# Fitting a helical minibinder to a DUF86 domain-containing protein

The binder covered a mostly helical surface of its target, a DUF86 domain-containing protein, where phenylalanines and isoleucines lay between basic residues on one side and an acidic cluster on the other.

Target sequence: MFNEVYQYSLETILEHIKVCNKRFSEIKEPSDFIATEYGHILLDAIVTRLQAVGENLKNIFRKHTILEEKYPEIEWNKIIRFRDFISHHYEMLDYEIVFEIGKNHLPKLQTVIEEELKRCSNV

Starting binder, with 64 residues and two helices: DDDEEWVEALLWLVDILASLIERARRAAREARRRGDEEAARKFEERARRLELTKRLIEELAEEQ

Predicted starting complex, target first:
Amino acid sequence: MFNEVYQYSLETILEHIKVCNKRFSEIKEPSDFIATEYGHILLDAIVTRLQAVGENLKNIFRKHTILEEKYPEIEWNKIIRFRDFISHHYEMLDYEIVFEIGKNHLPKLQTVIEEELKRCSNV
Amino acid sequence: DDDEEWVEALLWLVDILASLIERARRAAREARRRGDEEAARKFEERARRLELTKRLIEELAEEQ
């Protein structure tokens, strides 16, 4: 049984992830973020999208526990709380953390969101 | 509760930093082994920067 708000929230998260990945495609190594003004702009844009992902996940988890139950391999709480870290402690956010999350953590999240959306679309 | 979840998230970031630090230190050792002093110094500097960040986040987690 679908919830249209739940599905819309997942679609919104996926859109943020796709934009984030497009911006990451221009980054070959972490130092690219700080080598040029353009790199700094990409870093800030990526961080903004990661924050939005966490915020949207927080909103889903307020109403639904199904993602945690179906996909326990994803560290949902840590992703949601990372949004709080960005909001309150941005000065401690090292660009290498951003690169590691985008490179090795974000693809796992994307796969799960795509899988869940596929199930929401099936009749 | 919220405080426990917050500390867990901070420690997760600490774990990410620990991995990054080890990778940088390993790269520095390899660079010195091949005689590339400039690369070694670059990787050592990266490790020091990441270690400072890790300590700051650890201190934040301890304040909770």

All structures and binding outcomes described here were computed predictions, not measurements. Each design was made from, and compared with, the best one so far, called the parent sequence. Changed positions always belong to the binder.

## Helix 1 and the charged borders

The first design changed L to I at position 20, where leucine rested against target E96 and E100. Following this change, the target was predicted to be bound better, and the design became the parent sequence. Isoleucine kept both contacts, while binder E5 gained a backbone hydrogen bond to target N77 and binder L50 reached target D94. The differently branched side chain may have adjusted how the helices sat.

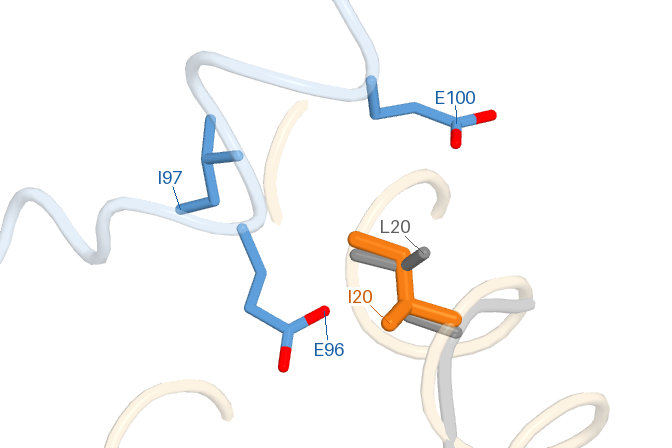
L to I at position 20, with the old side chain gray, the new one orange, and target E96, I97 and E100 blue. Here and below, any dashes link polar atoms that lie close in one sampled model; a bond that most other predictions lack is treated as absent in the text.

Next came W to F at position 6, where tryptophan lay across target R81, D84, F85 and H89. The binder bearing phenylalanine was predicted to stick about as well as the parent sequence, which was retained. The smaller ring lost R81 but held the others, apparently covering enough of the surface.

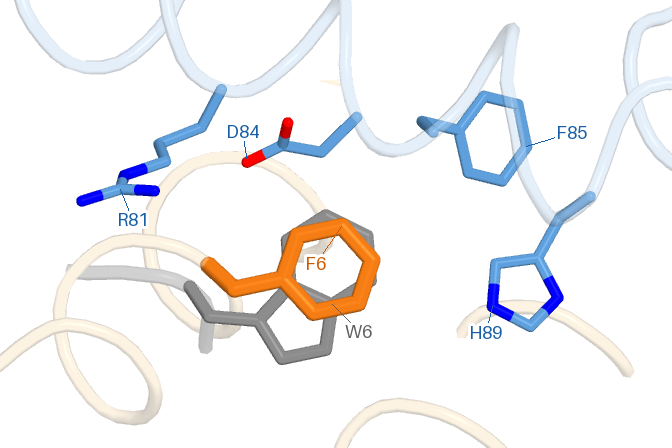
W to F at position 6, beside target R81, D84, F85 and H89.

Changing E to Q at position 5 replaced a glutamate that touched target N77, shared a backbone hydrogen bond with it, and formed a salt bridge with target R81. Under this variant, the modelled interaction was essentially unaffected, and the change was not kept. Glutamine only grazed both residues, suggesting that these polar contacts contributed little.

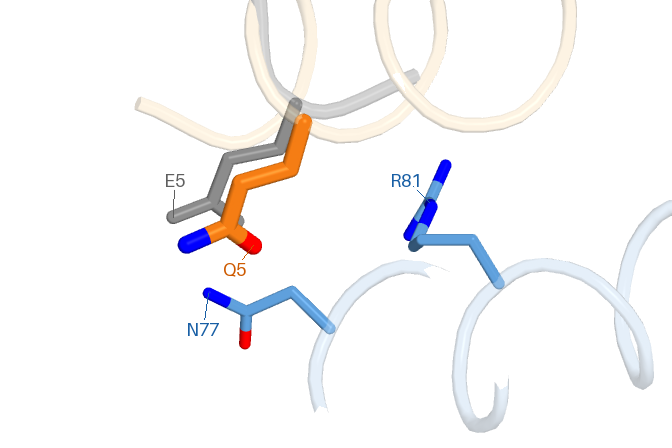
E to Q at position 5, near target N77 and R81.

One design combined E to R at position 8, L to K at position 10 and I to V at position 16. The original residues had, respectively, brushed target K78, lain against F85 and leaned on E100. Upon these changes, the complex was predicted to form far less readily, and they were discarded. No reliable binding arrangement emerged. A lysine charge beside target F85 was a plausible cause, though the changes were not separated.

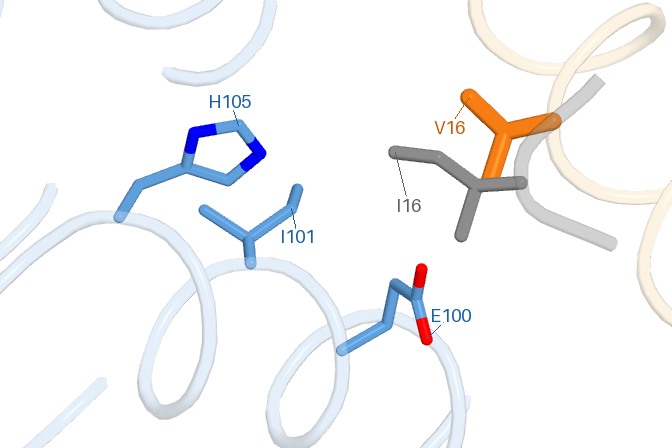
I to V at position 16, with target E100, I101 and H105.

The glutamate that brushed target K78 was then changed alone, E to Q at position 8. With glutamine in place, predicted binding was about the same, so the parent sequence stayed. The contact remained marginal, which probably made the lost charge unimportant.

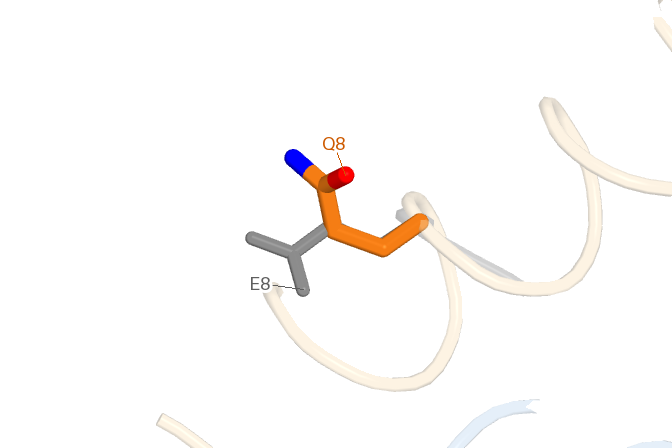
E to Q at position 8, with no target residue close enough to be drawn.

## The polar rim along both helices

Another design joined E to Y at position 5, R to Q at position 49 and L to V at position 60. Binder E5 had engaged target N77 and R81. On helix 2, binder R49 had formed salt bridges with target D94 and E96 and hydrogen-bonded to Y95, while binder L60 touched target H89. Following these changes, the target was predicted to be bound worse, and none was kept. Tyrosine lay against target N77 and R81 and valine against H89 and M92, but glutamine found no lasting partner. Losing a positive charge at the acidic cluster may have mattered, even though binder R46 picked up target D94 and Y95.

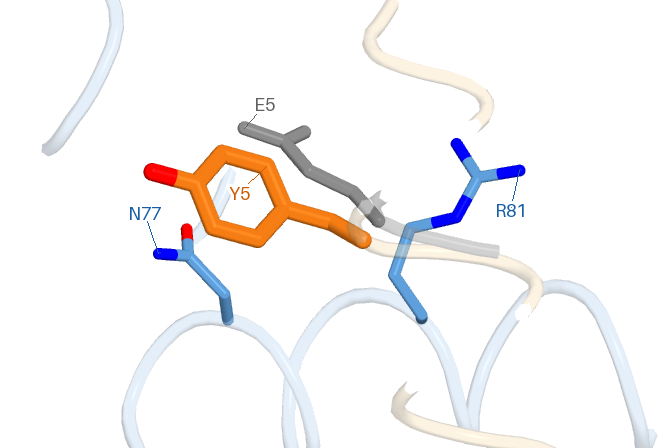
E to Y at position 5, beside target N77 and R81.

Changing E to K at position 5 reversed the charge next to target N77 and R81. The binder bearing lysine was expected to hold about as well as the parent sequence, which was retained. The N77 contacts survived without the salt bridge to R81, again suggesting that this ion pair was dispensable.

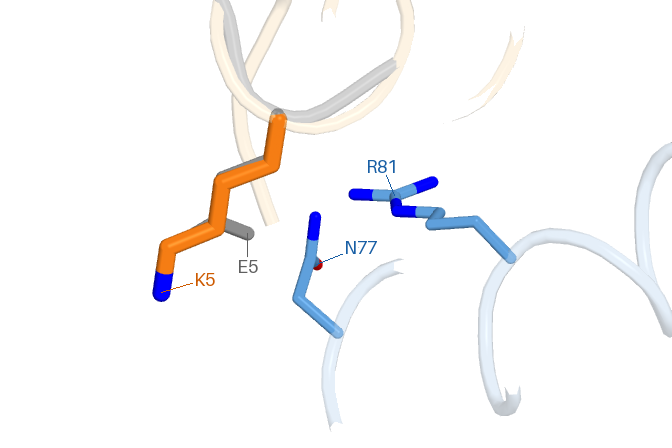
E to K at position 5, with target N77 and R81.

## The phenylalanine patch

The next changes were L to P at position 13 and I to K at position 57. Leucine had covered target F82 and F85, and isoleucine had also met F85. Under this variant, the computed interaction was strongly disfavoured, and the pair was dropped. The binder could not be placed with confidence. Proline may have disrupted helix 1, while lysine may have brought charge onto a nonpolar surface.

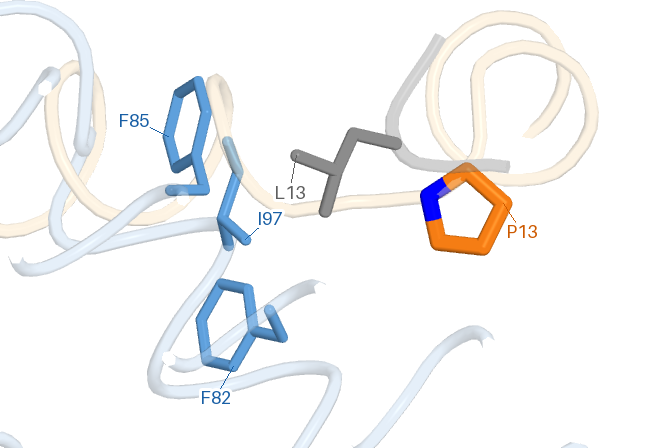
L to P at position 13, laid onto the earlier design's pose, with target F82, F85 and I97.

Another pair was L to F at position 13 and L to V at position 17, where the first leucine touched target F82 and F85 and the second touched I97. Upon these changes, the modelled complex formed less readily, and the parent sequence stood. Both positions kept their partners, but binder W12 lost target I101 and binder E5 lost its hydrogen bond to target N77. The altered side-chain sizes may have shifted the helix.

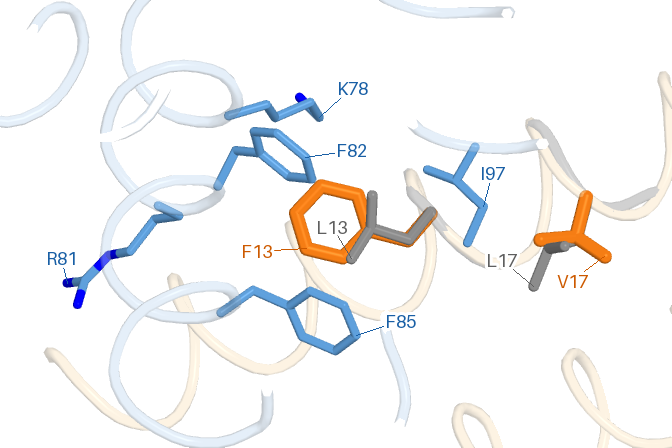
L to F at position 13 and L to V at position 17, near target F82, F85 and I97.

L to N at position 13 was then paired with L to T at position 60, replacing the leucines on the target's phenylalanines and on its H89. With both in place, predicted binding was much weaker, and neither was kept. No dependable pose was found, perhaps because asparagine's amide would have to shed water against rings offering little hydrogen bonding in return.

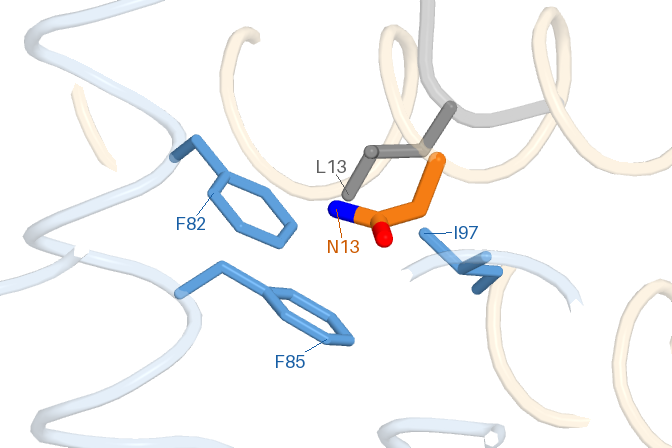
L to N at position 13, with target F82, F85 and I97.

A to M at position 9 lengthened a side chain that touched target K78 and R81. Following this change, the target was predicted to be bound better, making this the parent sequence. Methionine kept those contacts and reached target F82 and F85, although binder E5 lost its backbone hydrogen bond. The flexible, nonpolar chain probably filled space that alanine had left empty.

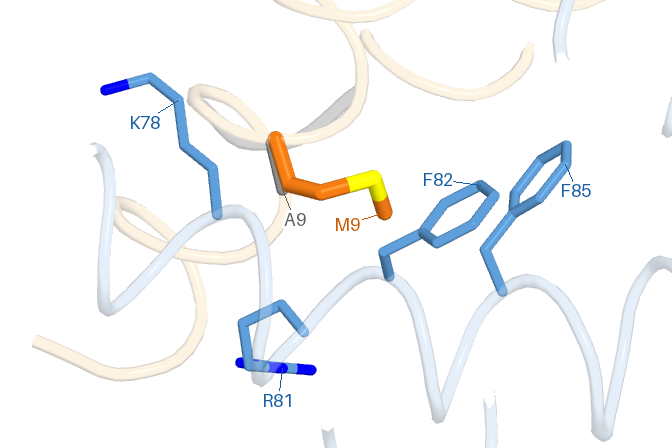
A to M at position 9, among target K78, R81, F82 and F85.

## Across the patch and the acidic cluster

A further design combined L to I at position 13, R to H at position 46 and L to Y at position 56. The old residues had, respectively, covered target F82 and F85, formed a salt bridge with E96, and grazed M92. The binder bearing these changes was predicted to stick far worse and was set aside. Isoleucine still met both rings, histidine hydrogen-bonded to target E96, and tyrosine rested on target M92. However, binder R49 lost its packing against target Y95, as did binder L50 against target E96. These modest shifts did not readily explain so large a decline.

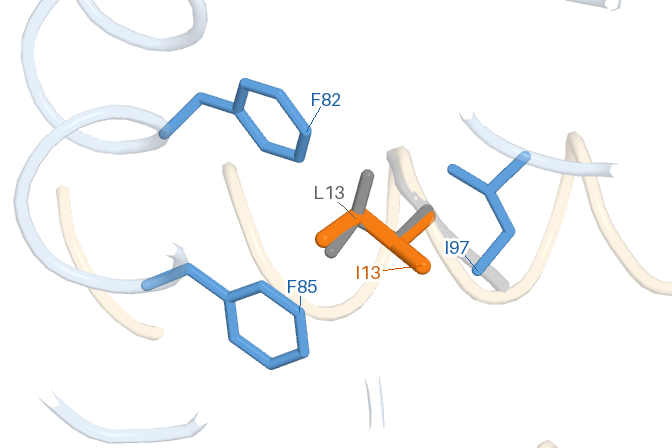
L to I at position 13, beside target F82, F85 and I97.

M to Q at position 9, L to S at position 13 and R to K at position 49 came together. The first two residues had shared the target's phenylalanines, while arginine engaged target D94, Y95 and E96. Under this variant, interaction was predicted to be heavily disfavoured, and the parent sequence remained. No trustworthy arrangement appeared, possibly because two polar side chains now faced the nonpolar patch.

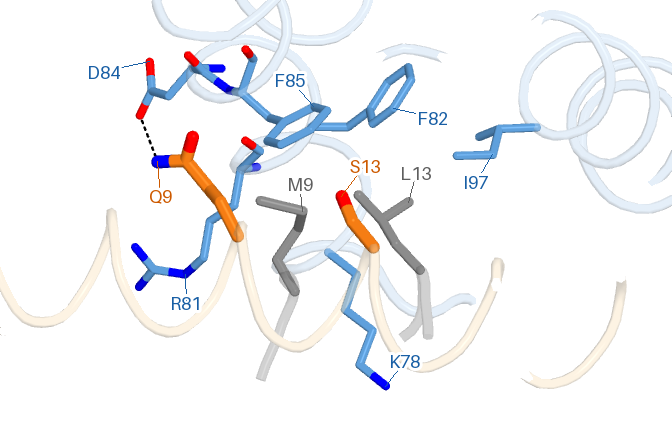
M to Q at position 9 and L to S at position 13, near target K78, R81, F82 and F85.

L to T at position 17 and R to L at position 46 replaced a leucine on target I97 and an arginine paired with target E96. Upon these changes, the complex was predicted to form more readily, and both entered the parent sequence. Threonine only skimmed I97, which binder I20 now contacted. The new leucine lay against E96, and binder R49 also lost its salt bridge to that glutamate. Better packing may have outweighed the lost ion pairs, but neither change was tested alone.

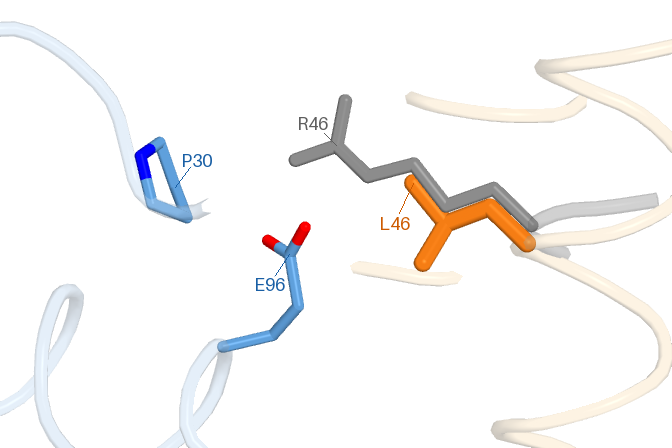
R to L at position 46, with target P30 and E96.

W to F at position 6 returned alongside A to Q at position 40 and L to N at position 56. Tryptophan had spanned target R81, D84, F85 and H89, alanine had no regular partner, and leucine grazed target M92. With these changes in place, predicted binding was stronger, and all were carried forward. Phenylalanine kept all but H89, glutamine made no lasting contact, asparagine still grazed M92, and binder E5 left target N77. The contacts did not explain the gain, and the ring change alone had made little difference in an earlier parent sequence.

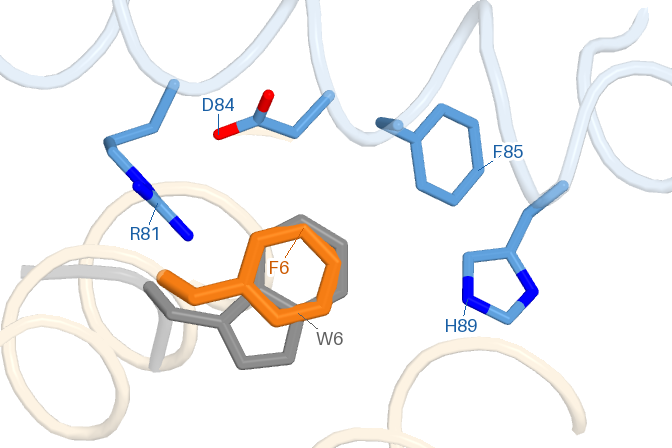
W to F at position 6, among target R81, D84, F85 and H89.

R to Y at position 49 replaced an arginine that formed a salt bridge with target D94 and both hydrogen-bonded to and lay against Y95. Following this change, the target was predicted to be bound far worse, so arginine stayed. The binder had no reliable placement. Tyrosine probably could not supply the charge and flexible reach suited to this acidic edge.

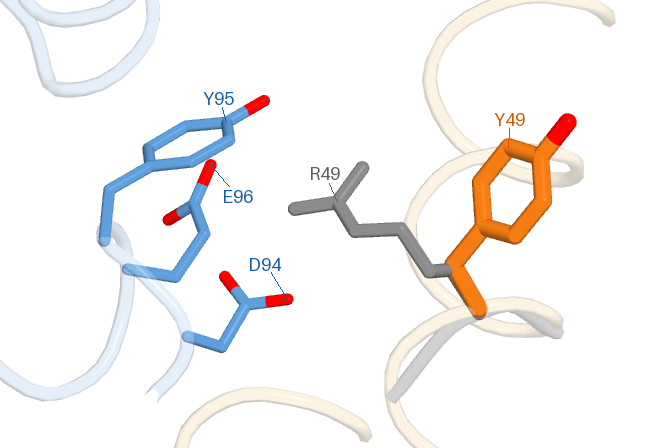
R to Y at position 49, laid onto the earlier design's pose, with target D94, Y95 and E96.

## The interface as a whole

The best design carried F6, M9, T17, I20, Q40, L46 and N56. Its interface was modelled with confidence, and it was predicted to bind far better than the starting binder.

Final sequence: DDDEEFVEMLLWLVDITASIIERARRAAREARRRGDEEAQRKFEELARRLELTKRNIEELAEEQ

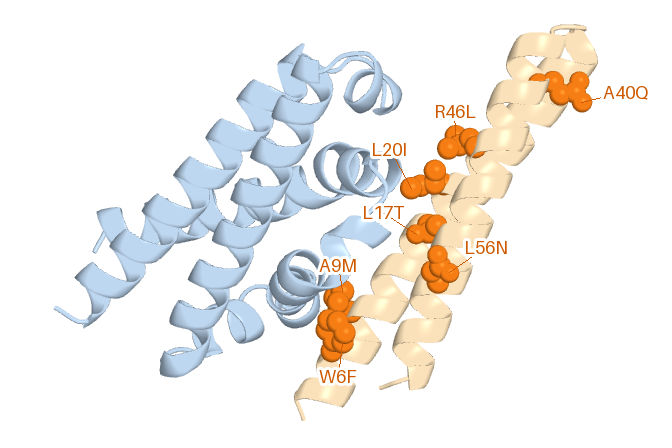
The final complex, with the target pale blue, the binder pale orange, and side chains that differ from the start as orange spheres.

The predictions favoured a nonpolar helix face over target F82 and F85, built from an aromatic residue at binder position 6, methionine at 9, leucines at 10 and 13, and the unvaried W12, with L60 contributing from helix 2. Designs placing polar residues, charges or proline against this patch fared far worse. Every replacement of binder L13 accompanied a decline, even the nonpolar ones, although none was made alone.

At the acidic cluster, the predictions favoured isoleucine at binder position 20, against target E96, I97 and E100, and keeping arginine at 49 for target D94 and Y95. Other charges appeared less important: binder positions 5 and 8 tolerated glutamine, and position 46 accepted leucine alongside threonine at 17. The favoured binder thus covered the target's phenylalanines closely while holding an arginine at the acidic edge.